# Editing a minibinder against a DUF4276 family protein

The target, a DUF4276 family protein or one domain of it: MKRILILVEGQTEETFVREVLAPHLLRLGLALIPRLVVTKYVKEGGSFKGGVPQYALVQGDLRRLLGDTGAACVTSMLDYYGLPKDFPGLTTRPQGSCYARVDHVERAFAEDIGHRGFLPHLVLHEFEALLFTDPGQCSISFSTEEITKLQAIRANVQSPEEINEHPDTAPSKRVLAVSPGYQKTLHGPLAVMSIGLPAIRAACPHFAQWLSKLEALAEK

The starting minibinder, 86 residues long: MNEEILEYLMRRAIRVEKILERIEKLYKKLKKDDGSDDNEKKMKQLKKFIRMLGEELELLEMLMKRLEEDDDDDDDRRRFDRRRRR

The site spans the target's strand residues Arg3 and Ala31 to Arg35, a helical face from Thr15 to Arg27, and a largely nonpolar patch around Ile140 and Met193. The binder's first helix meets the strands and helical face, while its second runs from the patch to Leu26 and Arg27.

All structures and binding outcomes here are predictions, with no experiment behind them. Each candidate is compared with its parent, the best design so far. Edited residues always belong to the binder.

## Arg15→Asn + Lys42→Thr + Leu59→Asp

The predicted verdict is an impaired binder, and the parent stays. Arg15 loses the charge that pairs with target Glu19, position 59 trades nonpolar contact with target Arg27 for a carboxylate, and Lys42, which only grazes target Ser139, is shortened. The candidate cannot be placed reliably, so the cause is unresolved.

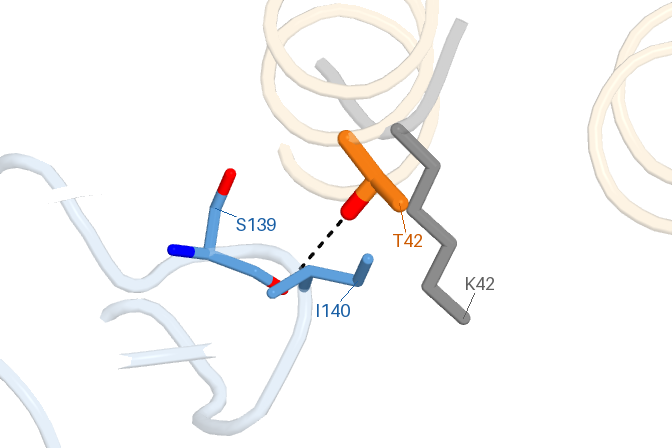
Lys42→Thr near target Ser139 and Ile140, with the old side chain gray, the new one orange and target residues blue. Each close-up shows one of several predicted models, with close polar atoms joined by dashes; the text goes by what most predictions agree on, which may be fewer bonds.

## Phe49→Ala

Under this edit, the interface is predicted to weaken, so the parent remains. The phenyl ring lies against target Ile140, Met193 and Ser194, whereas the alanine version finds no dependable binding mode. A methyl group is probably too small to cover this patch.

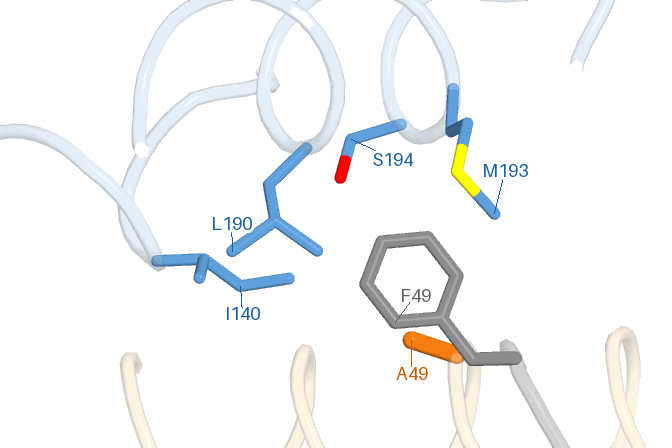
Phe49→Ala beside target Ile140, Leu190, Met193 and Ser194.

## Tyr8→Phe + Arg12→Gln + Lys32→Ala

Carrying these edits, the modelled complex appears far more stable, and it becomes the parent. Phe8 gives up tyrosine's hydrogen bond to the backbone of target Leu32 but nestles among target Leu26, Ala31, Leu32 and Ile33. Gln12 replaces a salt bridge to target Glu19 with hydrogen bonds to Glu19 and Arg18, keeping the bond to Arg18's backbone.

Nearby, binder Arg15 gains contacts with target Thr15 and Arg18, and binder Ile19 with target Glu19. Position 32 has no lasting contact either way. Closer nonpolar fit and less positive charge beside target Arg18 may both help, though neither is isolated.

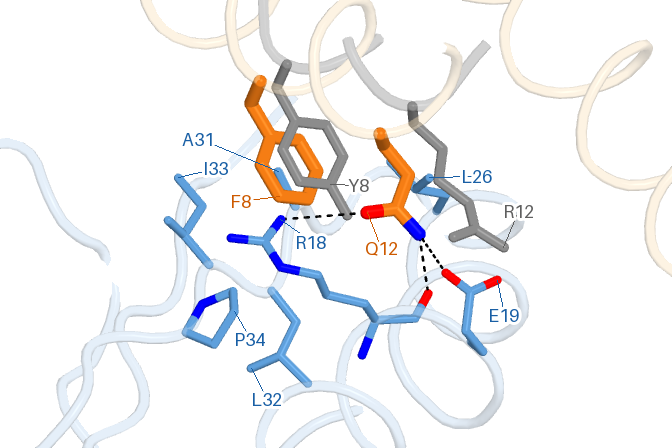
Tyr8→Phe + Arg12→Gln with target Arg18, Glu19, Leu26 and Ala31 to Pro34.

## Leu46→Ala + Phe49→Tyr + Leu59→Ile

The expected effect on affinity is strongly detrimental, and the edits are dropped. In the parent, Leu46 and Phe49 share target Ile140, while Leu59 rests against target Pro23 and Arg27. The candidate has no trustworthy placement. Shrinking one side chain and adding a hydroxyl to another could spoil the fit over the patch.

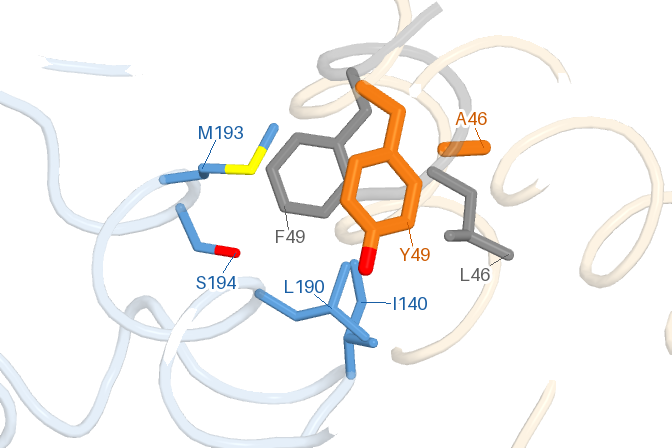
Phe49→Tyr + Leu46→Ala overlaid on the parent's pose, with target Ile140, Leu190, Met193 and Ser194.

## Met1→Ser + Val16→Thr + Gln45→Ala

This binder is predicted to be comparable to the parent, which is retained. Ala45 keeps contact with target Ile140 but loses glutamine's hydrogen bonds to target Ser194 and the Gln137 backbone. Thr16 gains a hydrogen bond to target Glu19 as binder Gln12 loses its own, and Ser1 just brushes target Arg3. These changes may offset one another or simply matter little.

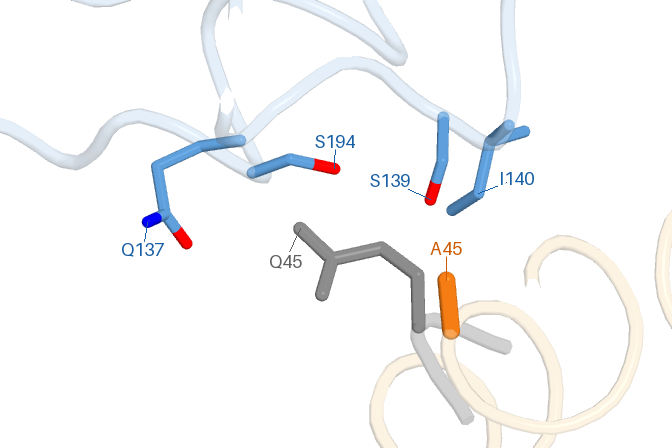
Gln45→Ala near target Gln137, Ser139, Ile140 and Ser194.

## Lys42→Asp + Phe49→Tyr + Glu55→Gln

The computed verdict is a severely impaired binder, so nothing carries forward. Parent Lys42 leans on target Ser139 and Ile140, and Glu55 only skims target Arg27. The candidate's position is uncertain. Both candidates with Tyr49 fare badly, suggesting that a hydroxyl suits the patch poorly, but the charge reversal at 42 could also contribute.

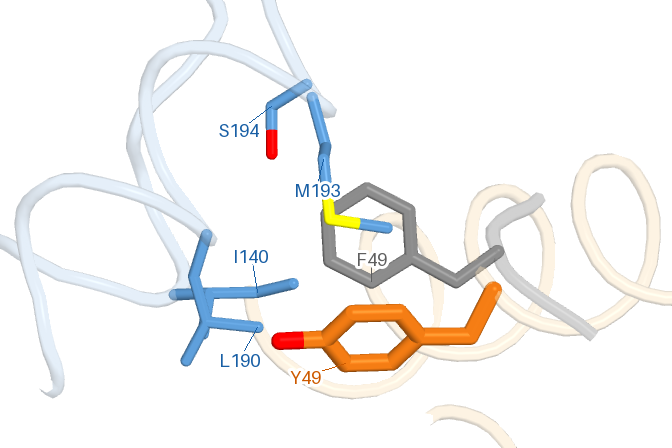
Phe49→Tyr overlaid on the parent's pose, beside target Ile140, Leu190, Met193 and Ser194.

## Glu56→Tyr

With this edit, the interface is predicted to become much stronger, giving a new parent. Glu56 touches target Pro23 but holds its negative charge close to target Glu19. Tyrosine removes that clash of charges, lies against both residues and hydrogen-bonds to the backbone of target Arg18. The gain belongs to this edit alone, and plausibly combines lost repulsion with added contact.

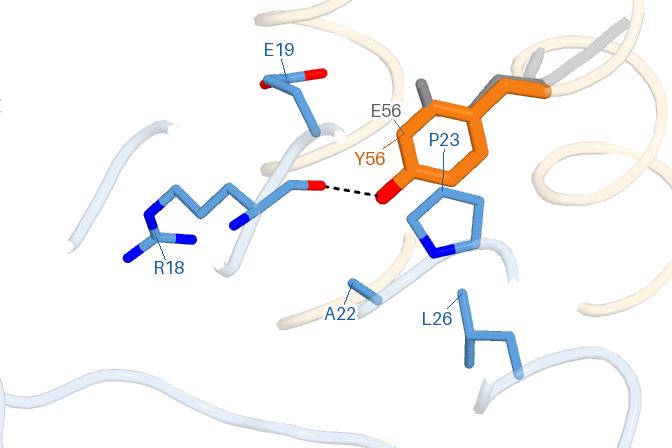
Glu56→Tyr among target Arg18, Glu19, Ala22, Pro23 and Leu26.

## Ile5→Gln + Tyr56→Met + Leu59→Tyr

The modelled complex appears far less stable than the parent, which stays, and it has no well-defined arrangement. Met56 lacks tyrosine's ring and hydroxyl, Gln5 makes the contact with target Met1 and Arg3 polar, and Tyr59 adds bulk beside target Arg27. Any of these could be responsible.

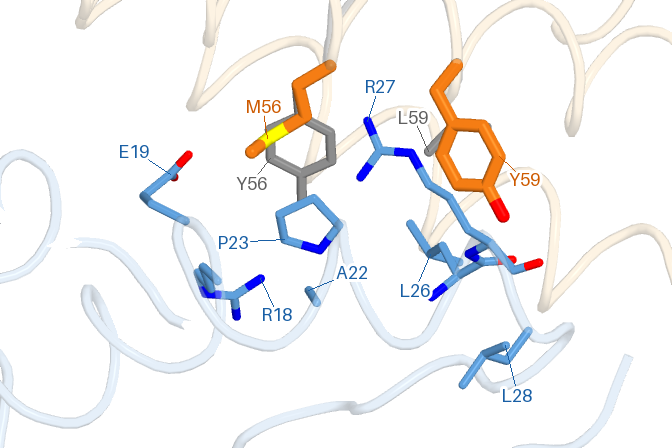
Tyr56→Met + Leu59→Tyr overlaid on the parent's pose, with target Arg18, Glu19, Pro23, Leu26 and Arg27.

## Tyr27→Leu + Gln45→Ala + Glu58→Ala

No effect on affinity is expected, and the parent is kept. Binder positions 27 and 58 make no lasting target contact before or after. Ala45 again touches target Ile140 without glutamine's hydrogen bonds, which therefore look dispensable.

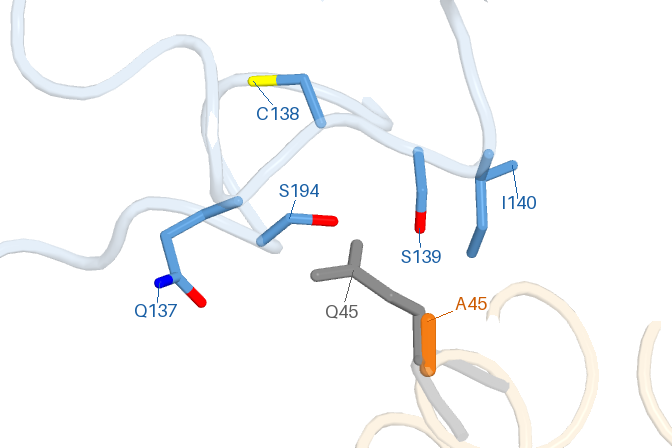
Gln45→Ala beside target Gln137 to Ile140 and Ser194.

## Glu4→Asp + Lys41→Gly + Met52→Leu

This candidate is a weaker predicted hit and is set aside. The shorter Asp4 loses the salt bridge to target Arg3 yet remains near the like-charged target Asp68, probably a poor exchange. Gly41 loses a hydrogen bond to target Thr144, and Leu52 a faint contact with target Met193. Binder Phe49 and Tyr56 also lose touch with target Leu190 and Glu19, respectively.

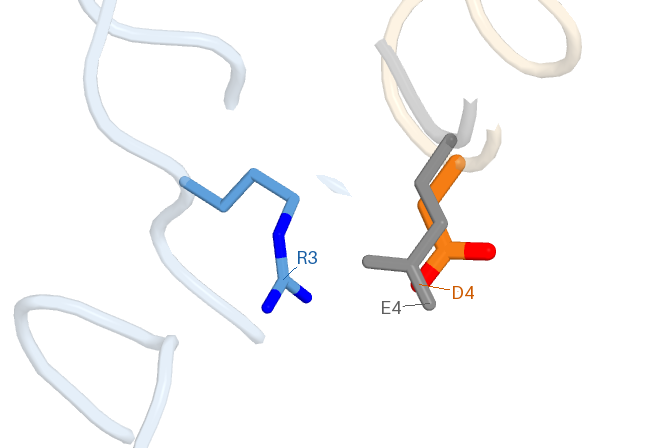
Glu4→Asp beside target Arg3.

## Leu60→Tyr

The prediction is an equivalent binder, so Leu60 stays. Tyrosine turns a glancing contact with target Leu26 into a fuller one. However, binder Leu53 loses target Met193, and binder Tyr56 shifts its hydrogen bond from the backbone of target Arg18 to that of Glu19. The rearrangement may cancel the local gain.

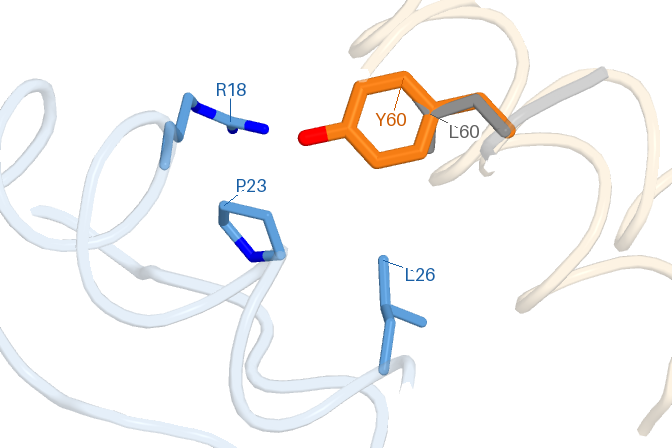
Leu60→Tyr near target Arg18, Pro23 and Leu26.

## Glu4→Asp + Ile5→Leu + Tyr56→Met

Under these edits, the predicted interface becomes much weaker, and the parent remains. No reliable complex emerges. Positions 4 and 5, which meet target Arg3, change only modestly in chemistry, while position 56 again loses the hydroxyl that can bond to the target backbone. That loss is a reasonable suspect, although Asp4 is suspect too.

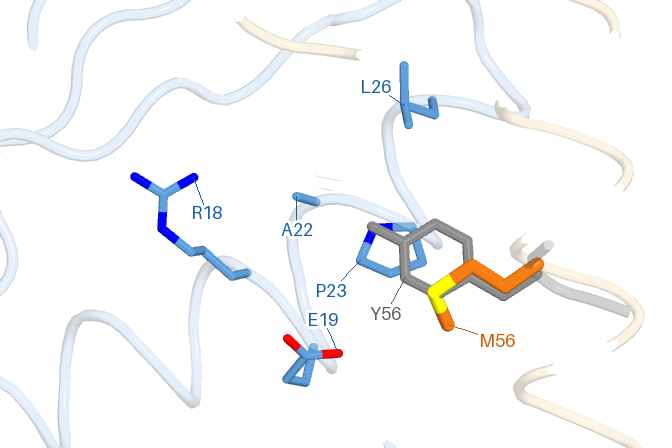
Tyr56→Met among target Arg18, Glu19, Ala22, Pro23 and Leu26.

## Lys41→Leu + Lys42→Met + Tyr56→Ile

Carrying these edits, the computed complex appears far less stable and is discarded. Nonpolar residues replace the lysines that meet target Thr144 and Ile140, and the binder's placement becomes unclear. Like methionine, isoleucine offers no ring or hydroxyl at 56, suggesting that hydrophobicity alone is insufficient there.

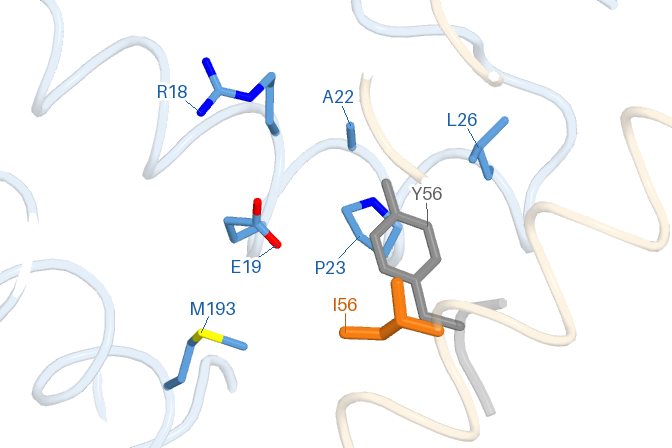
Tyr56→Ile with target Arg18, Glu19, Pro23, Leu26 and Met193.

## Glu4→Asp + Lys41→Asn + Phe49→His

The predicted effect on affinity is detrimental, leaving the parent in place. His49 hydrogen-bonds to target Ser194 and keeps Met193, but loses Ile140 and Leu190. Asp4 again forfeits the salt bridge to target Arg3, and position 41 swaps target Thr144 for a backbone hydrogen bond with Ser139. Binder Tyr56 also loses its bond to target Arg18. The new polar contacts seem not to repay these losses.

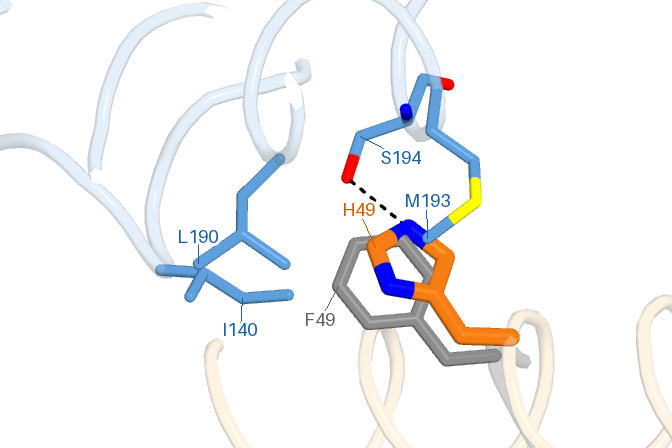
Phe49→His beside target Ile140, Leu190, Met193 and Ser194.

## Arg11→Thr + Gln45→Ala + Phe49→Leu

This binder is a stronger predicted hit and becomes the parent. Thr11 lightly touches target Arg18, where arginine had no lasting contact. Ala45 retains only target Ile140, and Leu49 only target Met193. These sparser contacts do not explain the gain. Leucine at least keeps position 49 nonpolar and larger than alanine, but no edit can be credited alone.

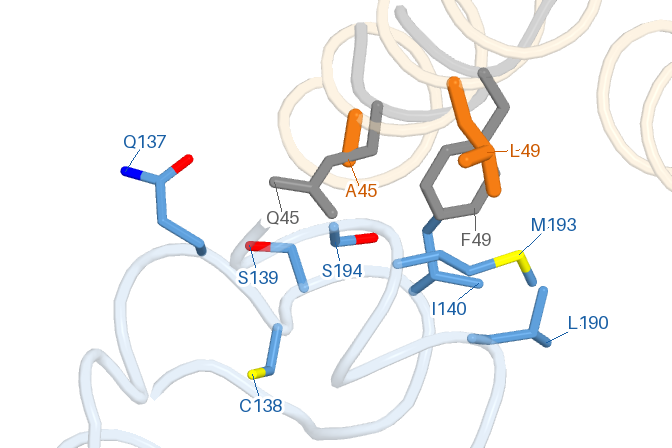
Phe49→Leu + Gln45→Ala with target Gln137, Ile140, Leu190, Met193 and Ser194.

## Lys41→Ala

The modelled verdict is an equivalent binder, and Lys41 is retained. Alanine loses the hydrogen bond to target Thr144 and merely grazes target Ser139. That bond seems to contribute little, so its loss is an unlikely explanation for the earlier setbacks involving position 41.

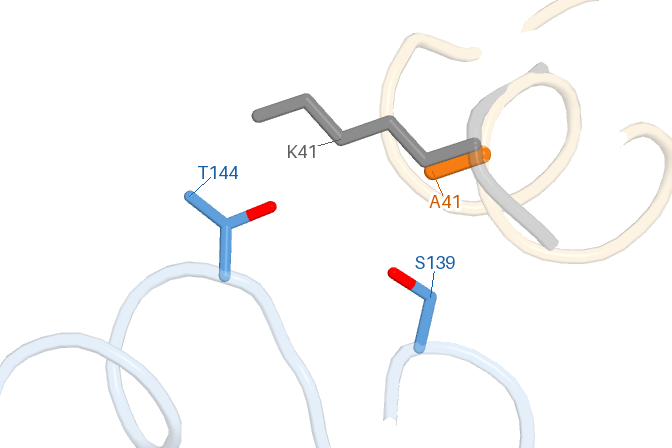
Lys41→Ala near target Ser139 and Thr144.

## Leu46→Phe + Leu53→Asp + Leu60→Met

With these edits, the interface is predicted to weaken sharply, and the parent stands. Leu46 sits against target Ile140, while Leu53 and Leu60 lightly touch target Met193 and Leu26. The candidate yields no credible arrangement. Crowding at 46 or a charge beside the nonpolar patch at 53 could be the cause.

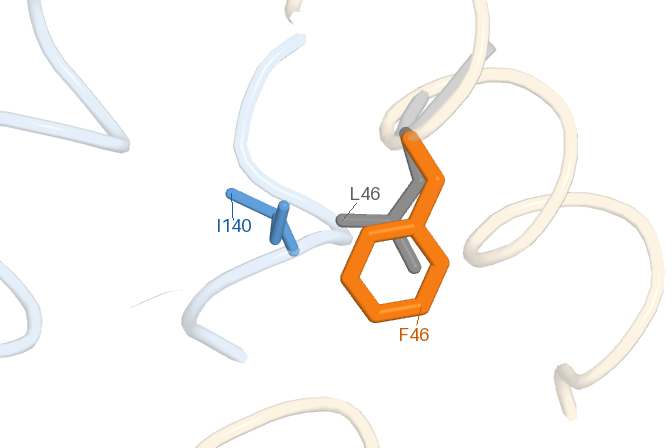
Leu46→Phe beside target Ile140.

## The final design and what this target wants

The best design overall: MNEEILEFLMTQAIRVEKILERIEKLYKKLKADDGSDDNEKKMKALKKLIRMLGEYLELLEMLMKRLEEDDDDDDDRRRFDRRRRR

It carries Tyr8→Phe + Arg11→Thr + Arg12→Gln + Lys32→Ala + Gln45→Ala + Phe49→Leu + Glu56→Tyr. It is predicted to bind far better than the start, with a confidently modelled interface.

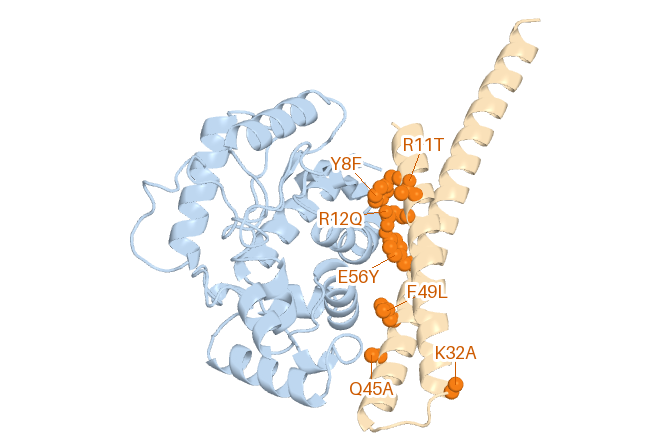
The final complex, with the target pale blue, the binder pale orange and side chains that differ from the start as orange spheres.

On the binder's first helix, the predictions favor Phe8 against target Leu26 and Ala31 to Ile33, together with neutral, hydrogen-bonding Gln12 beside target Arg18 and Glu19. They also favor keeping Glu4, long enough to reach target Arg3, and Arg15, paired with target Glu19, although neither is tested alone.

On the second helix, the clearest preference is Tyr56, with its ring against target Pro23 and its hydrogen bond to the Arg18 backbone. The patch at target Ile140 and Met193 appears to want sizeable nonpolar partners, with leucine at 46 and leucine or phenylalanine at 49. Positions 41 and 45 tolerate alanine, and 60 tolerates tyrosine.

The predictions argue against glutamate at 56 and alanine at 49. On the less direct evidence of combined edits, they also disfavor methionine or isoleucine at 56, tyrosine or histidine at 49, and aspartate at 4, 42, 53 or 59.